# Reshaping a minibinder for an anti-sigma factor antagonist

The starting design is a 68-residue minibinder that lays three helices against a largely helical face of its target, an anti-sigma factor antagonist from Verrucomicrobiota.

Target sequence: MKPTVRTHPNAVVIELEGDADLATVPEFQKIVREQMKAGVKRLIIDFTKVTFVNTPVWAVVVEYYQHASSSGTEFALAGIQGRVDASFKIVRLGDFITHLPTVEAALTATDLTSKR

Starting binder: NSSESLRERYKRFSREELEKLMENLRKMFRKEVEEYIKREGEEEAREAVEFNKRPFDKFMRFLDSVLN

Predicted complex (target, then binder):
């Protein structure tokens, strides 16, 4: 799984490509941490090109969701499908963390904090 | 995001549901670690396992704190 940072005027998208395993999580965590420390207004994690993630990916997502909530950063997941969606449901995050079908929806939403 | 903490949302689950979630997460992570070690070798895998264990253990401690 390779993370790539894409900067938009009021958002940062972390594009993920390929499957996650234990070798790939440290770089993912480092990049998420760096974007949060930079004080971005909206952080979007893009799973569109991901077919599988290991359990620590969700632990990282939870950690930085909580950081975003406390710092006022809008936080969303995008493009969760297939096996990634199955694991997302197992960890029971879908009721709590904003997730949208596409990055475009996440970029264009006026407020990510109240979506249902 | 701004009105209800993740802790408060997890508190809506029953104790039994949270305990089952934690058990399932431990089993999933253990399997992922075992498969990775089998593929890469124990010594070669050690650093990656440790780095993945840190965020995983933090999440498990968070869930445990909701139970107690």
């Amino acid at each position: 799984m390779k993370p790539t940072v894409r900067t938009h005027p009021n958002a940062v998208v972390i594009e993920l490509e390929g499957d996650a395993d234990l070798a790939t999580v440290p770089e993912f965590q480092k990049i998420v941490r760096e974007q949060m420390k930079a004080g971005v207004k909206r952080l979007i994690i893009d799973f569109t090109k991901v077919t599988f993630v290991n359990t620590p990916v969700w632990a990282v997502v939870v950690e930085y969701y909580q950081h975003a909530s406390s710092s006022g950063t809008e936080f969303a997941l995008a493009g969760i499908q297939g096996r990634v969606d199955a694991s997302f449901k197992i960890v029971r995050l879908g009721d709590f963390i904003t997730h949208l079908p596409t990055v475009e929806a996440a970029l264009t939403a006026t407020d990510l904090t109240s979506k249902r | 995001n701004s009105s209800e903490s993740l802790r408060e949302r997890y508190k809506r689950f029953s104790r039994e549901e949270l305990e089952k979630l934690m058990e399932n997460l431990r089993k999933m992570f253990r399997k992922e670690v075992e498969e990775y070690i089998k593929r890469e070798g124990e010594e070669e895998a050690r650093e990656a396992v440790e780095f993945n264990k840190r965020p995983f253990d933090k999440f498990m401690r968070f869930l445990d704190s909701v139970l107690n």

The binder's first helix sits by target Tyr65 and Phe96. The second runs from target Val91 past Thr55 to Leu22, and the third returns across target Pro26, Val60 and Glu63.

All structures, and all verdicts on whether binding rises, falls or holds, are computed rather than measured. Each design is compared with the reference, the best design so far.

## Phe13Arg, Phe59Val and Phe62Lys

Predicted binding under these replacements is greatly impaired. In the reference, binder Phe13 rests against target Arg92 and Phe96, while binder Phe59 covers target Ala59 and Val62. Removing three aromatic rings may cost too much nonpolar surface, but the variant cannot be placed reliably.

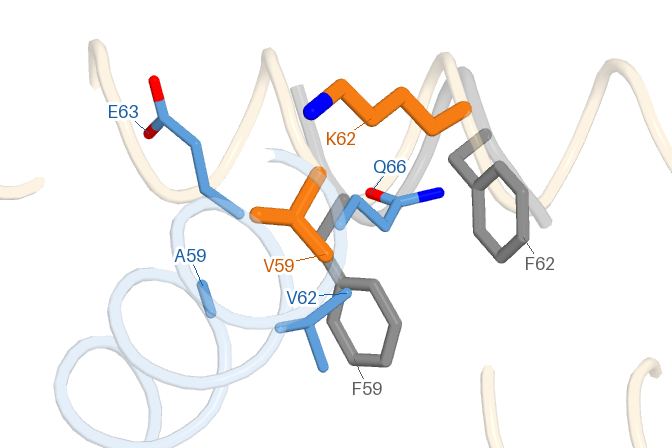
Phe59Val and Phe62Lys, laid onto the reference pose near target Ala59, Val62 and Gln66, with old side chains gray, new ones orange and target residues blue. These views use one predicted model apiece and draw its polar contacts as dashes; the text counts only contacts that most of the models share.

## Phe13Tyr, Glu17Asp and Tyr36Leu

With this trio engineered in, the target is expected to find the binder a far looser partner. Binder Glu17 has no steady contact, whereas Tyr36 lies against target Leu22 and Ala23. Leucine may cover that patch poorly, though the new pose is too uncertain to tell.

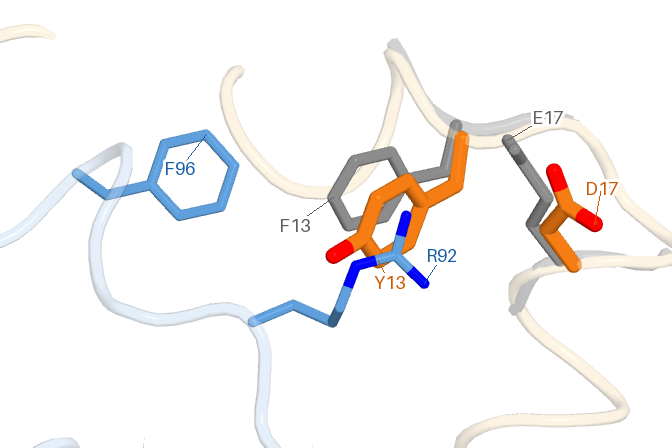
Phe13Tyr and Glu17Asp, laid onto the reference pose with target Arg92 and Phe96.

## Phe29Tyr, Tyr36Met and Asn52Phe

The predicted effect here is much weaker binding. Binder Asn52 tucks against target Leu22, Val25 and Pro56, hydrogen bonding to the target's Leu22 backbone and Asn54. Phenylalanine cannot make those bonds and may crowd the site. No dependable pose emerges.

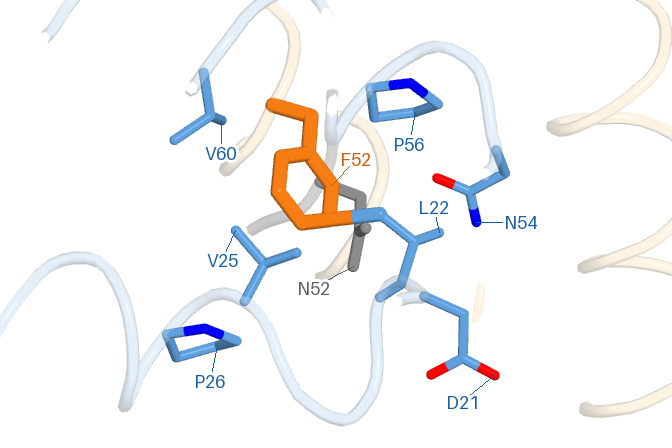
Asn52Phe among target Leu22, Val25, Asn54 and Pro56.

## Phe13Leu, Phe29Lys and Pro55Met

Modelled binding is impaired by this set. Binder Leu13 keeps target Phe96 but loses Arg92, while binder Met55 gains target Gln29. Binder Lys29 gives up the old ring's contact with target Pro56, a plausible cost of putting a charge beside a nonpolar surface.

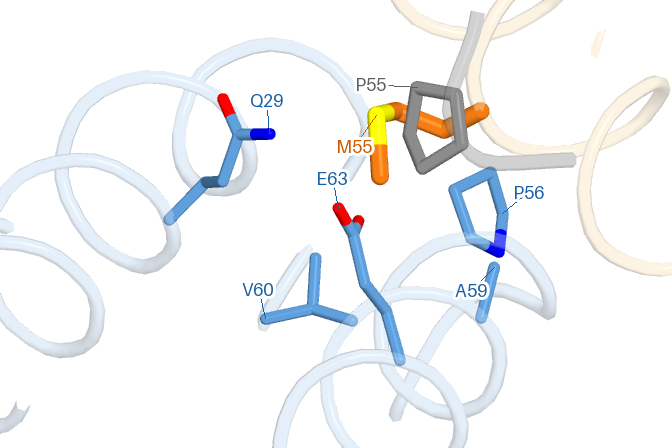
Pro55Met beside target Gln29 and Val60.

## Leu6Ile, Arg9Val and Phe59Asp

These replacements are predicted to make a much looser partner, with no trustworthy pose. In the reference, binder Leu6 and Arg9 both touch target Phe96. Binder Asp59 would bring a carboxylate to target Ala59 and Val62, which probably offer little compensation for its lost water.

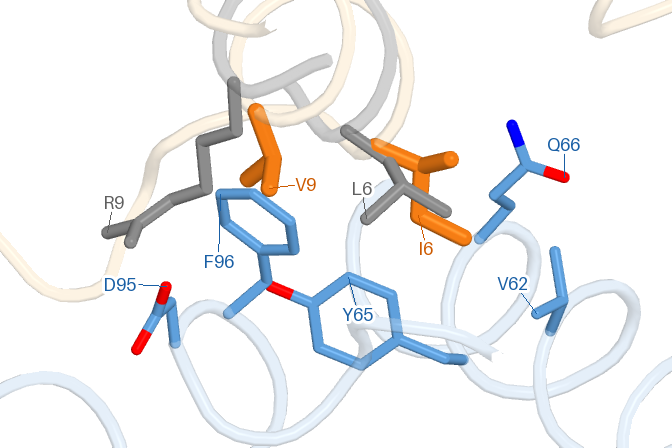
Leu6Ile and Arg9Val, laid onto the reference pose near target Tyr65 and Phe96.

## Arg30Glu, Tyr36Phe and Asn52Ser

The computed effect is that binding gets stronger. Binder Phe36 still covers target Leu22 and Ala23, so the hydroxyl seems dispensable. Binder Ser52 fits against target Leu22 and Pro56 without asparagine's hydrogen bonds, and binder position 30 has no steady contact either way. The contacts do not explain the gain. All three replacements enter the new reference.

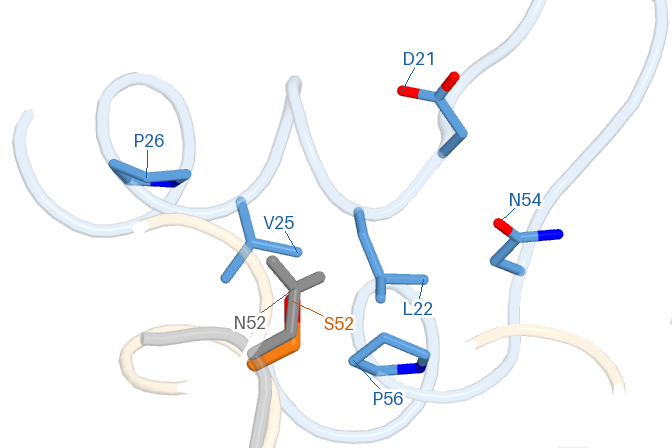
Asn52Ser beside target Leu22, Asn54 and Pro56.

## Tyr10Ile, Leu21Tyr and Glu32Gln

Binding under this combination is predicted to be severely impaired. Binder Ile10 still touches target Phe96, Tyr21 adds a hydrogen bond to the target's Val91 backbone, and Gln32 retains the bonds to target Thr55. Elsewhere, binder Leu6 loses target Tyr65 and binder Arg9 loses a backbone bond, hinting at a loosened first helix.

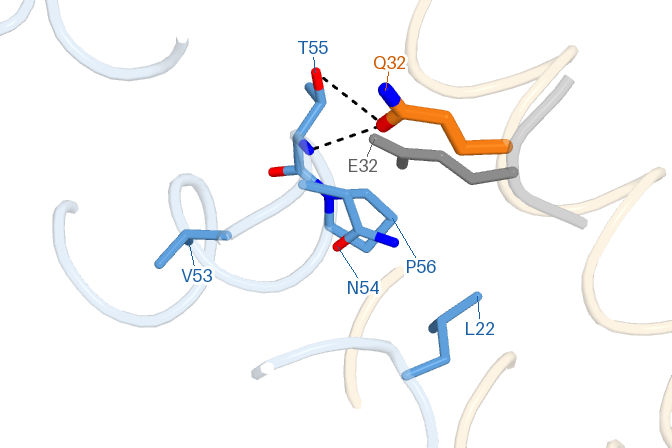
Glu32Gln beside target Asn54, Thr55 and Pro56.

## Phe36Leu, Phe51Met and Phe56Tyr

If these are built in, the target is expected to find a far looser partner. Binder Met51 and Tyr56 keep their respective contacts with target Pro26 and Thr55. Binder Leu36 holds target Leu22 but no longer reaches Ala23, suggesting that a broad ring suits this patch better.

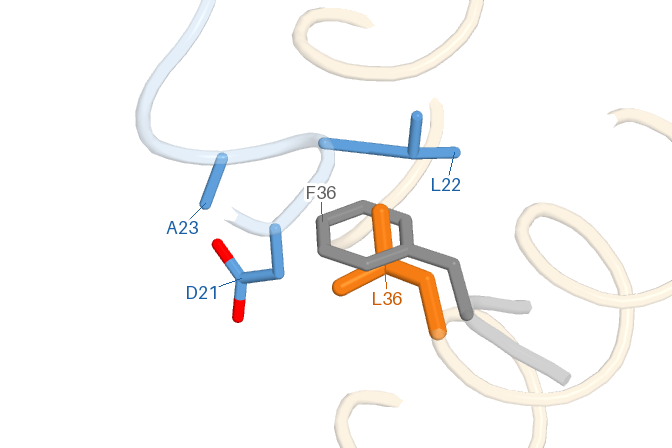
Phe36Leu beside target Asp21, Leu22 and Ala23.

## Phe13Arg, Glu32Gln and Val49Trp

The modelled result is much weaker binding. Binder Arg13 would put positive charge near target Arg92, and Trp49 adds bulk where valine only grazes target Leu22. Either could hurt, but without a credible pose the cause stays open.

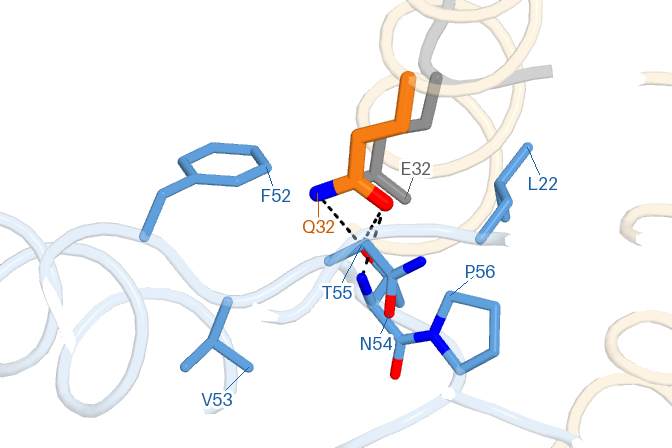
Glu32Gln near target Phe52, Asn54 and Thr55.

## Leu25Thr, Glu32Lys and Phe36His

Computed binding is sharply impaired, and the binder's placement is unresolved. Binder Glu32 accepts hydrogen bonds from the backbone and side chain of target Thr55, which lysine's side chain cannot do. The other replacements bring polar groups toward nonpolar target Val91 and Leu22.

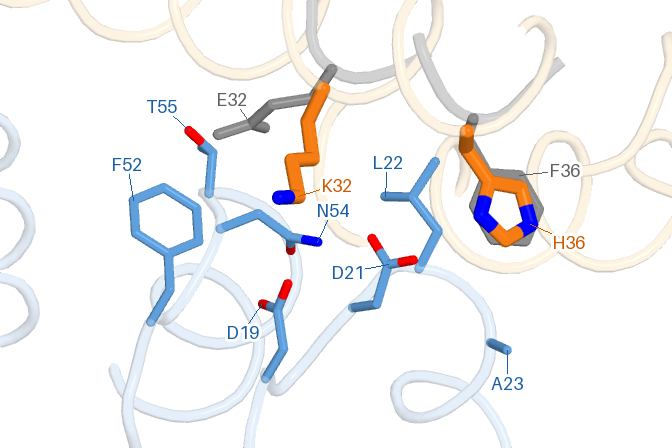
Glu32Lys and Phe36His near target Asp21, Leu22 and Thr55.

## Arg12Lys, Phe13Leu and Phe51Thr

With these replacements, the target is predicted to find the binder a tighter partner. In the binder's loop, Leu13 only brushes target Arg92 and gives up Phe96. Binder Thr51 keeps target Pro26, and neither residue at binder position 12 makes steady contact. The two rings appear unnecessary, although the contacts leave the improvement unexplained. This design becomes the reference.

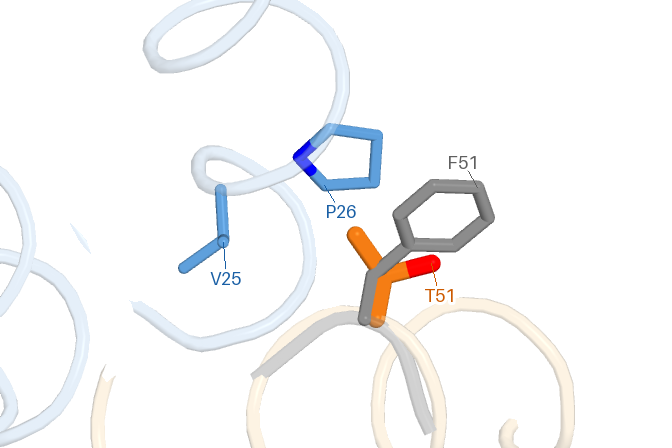
Phe51Thr beside target Val25 and Pro26.

## Asn1Thr, Arg9Trp, Met28Gln and Ser52Met

The expected effect is that binding gets much weaker. Binder Gln28 largely abandons methionine's packing against target Thr55 and Ile90. Binder Trp9 still meets target Phe96, but its neighbor Tyr10 no longer does. These losses may outweigh binder Met52's added contact with target Val25.

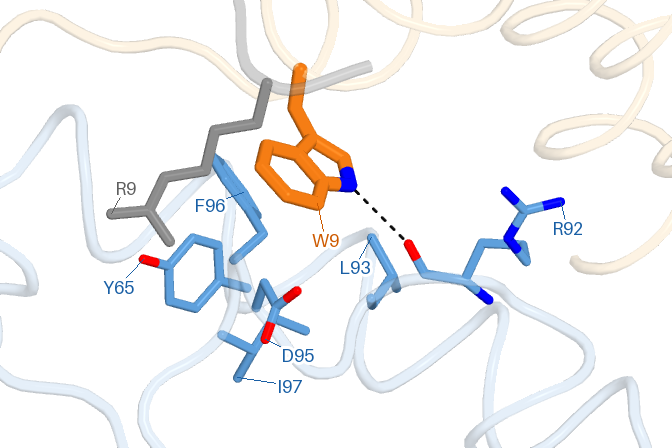
Arg9Trp near target Arg92, Asp95 and Phe96.

## Met28Tyr, Glu32Tyr and Pro55Val

Predicted binding under this trio is heavily impaired. Binder Tyr32 lies against target Phe52 and Asn54 but forfeits the hydrogen bonds to Thr55, and binder Tyr28 makes only glancing contact. Binder Val55 adds target Pro56, apparently too little to offset the second helix's losses.

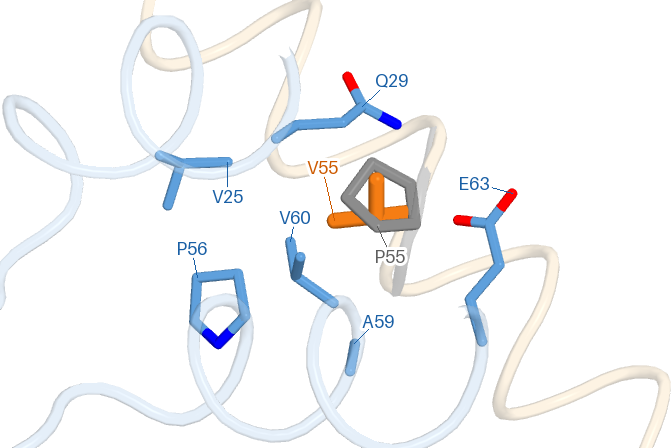
Pro55Val near target Pro56, Ala59 and Val60.

## Asn1Ser, Leu25Val and Lys58Arg

This binder is modelled as a looser partner. Its Val25 still touches target Val91, while Ser1 loses target Thr113. Binder Arg58 preserves the salt bridge to target Glu63 but not lysine's packing against it, so charge may be only part of that position's job.

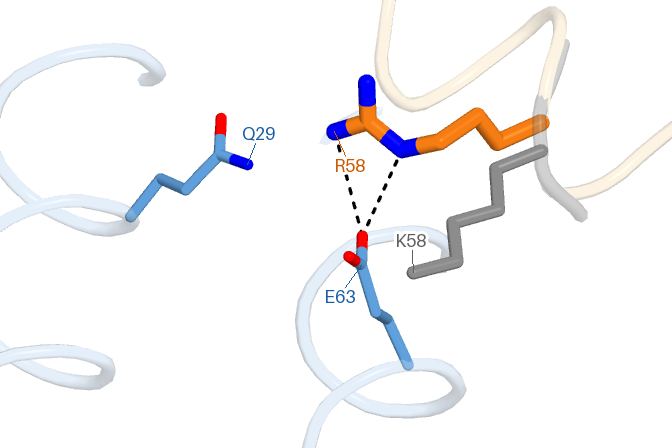
Lys58Arg near target Gln29 and Glu63.

## Arg9Leu, Leu21Arg and Lys58Arg

Binding is expected to get far weaker with this set. Binder Arg21 loses leucine's packing against target Val91 and sits close to target Arg92, where repulsion is plausible. Binder Leu9 surrenders both packing and a backbone hydrogen bond at target Phe96. Binder Arg58 again keeps the salt bridge.

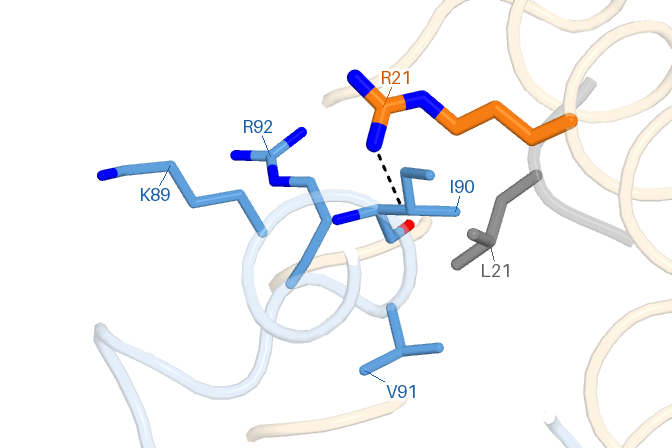
Leu21Arg beside target Ile90, Val91 and Arg92.

## Arg9Ala, Leu13Phe, Phe56Tyr and Phe62Trp

Modelled binding is greatly impaired. Binder Ala9 cannot make arginine's hydrogen bond to the target's Phe96 backbone, and Trp62 only skims target Gln66, where phenylalanine packs. Restoring binder Phe13 firms up contact with target Arg92, but binder Leu21 and Leu25 both leave target Val91, suggesting a wider shift.

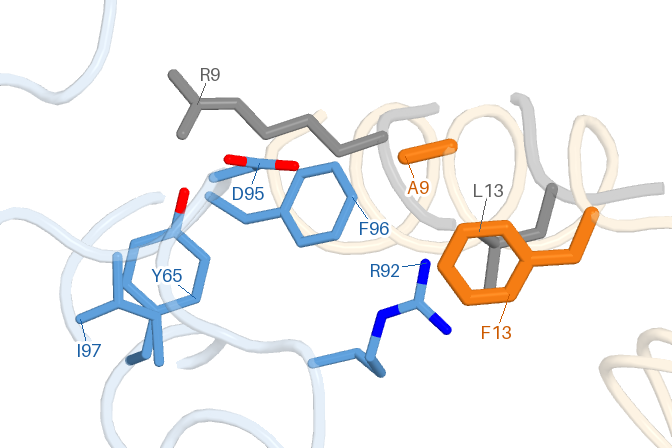
Arg9Ala and Leu13Phe near target Arg92 and Phe96.

## Phe29Gln, Phe36Tyr and Lys58Glu

Given these replacements, the target is expected to find a looser partner. Binder Glu58 turns the salt bridge with target Glu63 into a meeting of negative charges, and binder Gln29 loses target Pro56. Both seem likelier causes than binder Tyr36, which keeps target Leu22 and Ala23.

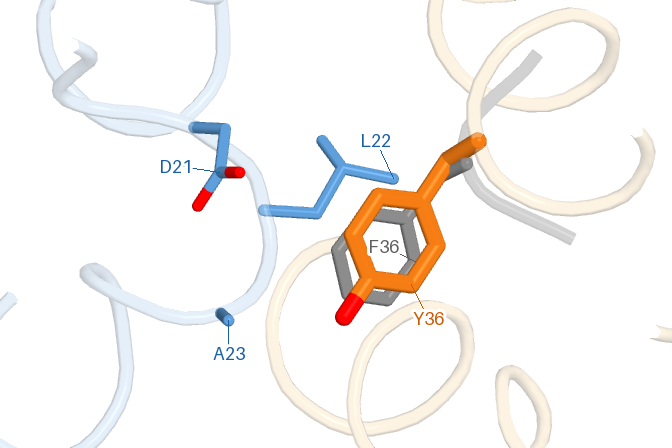
Phe36Tyr beside target Asp21, Leu22 and Ala23.

## Leu25Phe, Glu32Trp and Phe56Met

The predicted effect is much weaker binding, with no convincing pose. In the reference, binder Glu32 and Phe56 both meet target Thr55, so that site is disturbed twice. Exchanging a hydrogen-bond acceptor for bulky tryptophan is a reasonable suspect.

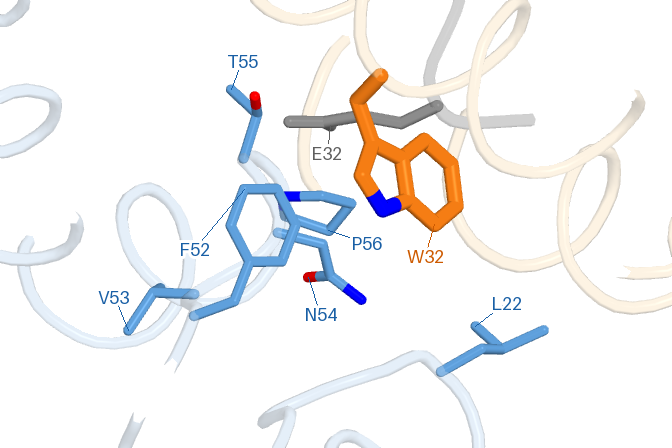
Glu32Trp near target Asn54, Thr55 and Pro56.

## Ser5Ala, Leu6Met, Glu8Arg and Pro55Tyr

Computed binding under these replacements is improved. Binder Pro55 touches target Ala59 and Val60. Tyrosine keeps both, reaches target Glu63, and hydrogen bonds to target Gln29 and Tyr64, so a ring with a polar tip seems well suited here.

On the first helix, Met6 adds target Val62 to leucine's contacts, while binder Ala5 and Arg8 scarcely touch the target. Binder Leu21 and Leu25 lose target Val91. Tyr55 offers the clearest explanation, but its contribution is not isolated. All four replacements are kept.

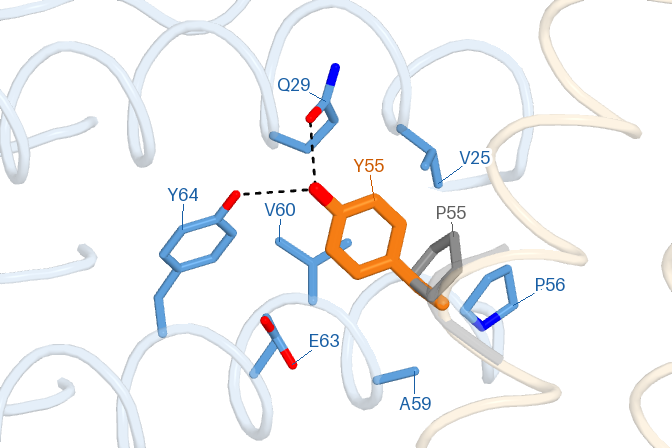
Pro55Tyr among target Gln29, Val60, Glu63 and Tyr64.

## What this target wants

That last design is the best overall, with predicted binding far stronger than at the start. It carries Ser5Ala, Leu6Met, Glu8Arg, Arg12Lys, Phe13Leu, Arg30Glu, Tyr36Phe, Phe51Thr, Asn52Ser and Pro55Tyr.

Final binder: NSSEAMRRRYKKLSREELEKLMENLRKMFEKEVEEFIKREGEEEAREAVETSKRYFDKFMRFLDSVLN

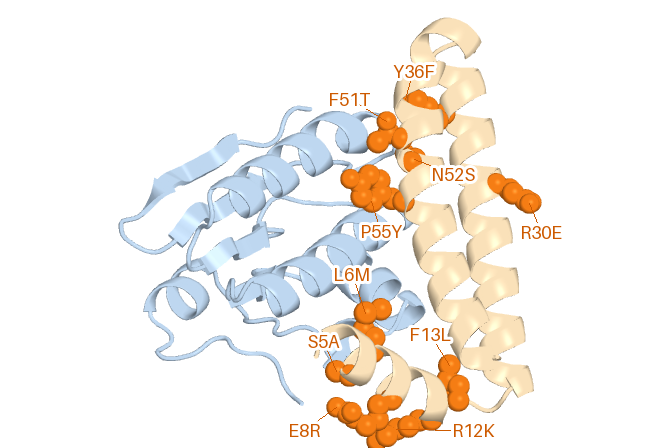
The final complex, with the target pale blue, the binder pale orange and side chains that differ from the start as orange spheres.

Because the replacements come in groups, preferences at single positions are inferences. On the binder's first helix, the predictions favor nonpolar Met6 and aromatic Tyr10 around target Phe96, joined by Arg9, which both packs and donates a hydrogen bond to the target backbone. On the second, they favor Glu32 as an acceptor for target Thr55, Phe29 against target Pro56, and Phe36 over target Leu22 and Ala23. Binder Arg39 pairs with target Asp21, though no alternative is tested.

On the third helix, they favor a small residue at 52, tyrosine at 55, phenylalanines at 56 and 59, and Lys58 opposite target Glu63. Binder positions 13 and 51 can do without rings. The predictions argue against bulk at binder position 52, strongly polar residues at 29 or 59, losing the acceptor at 32, and placing like charges beside target Glu63 or Arg92.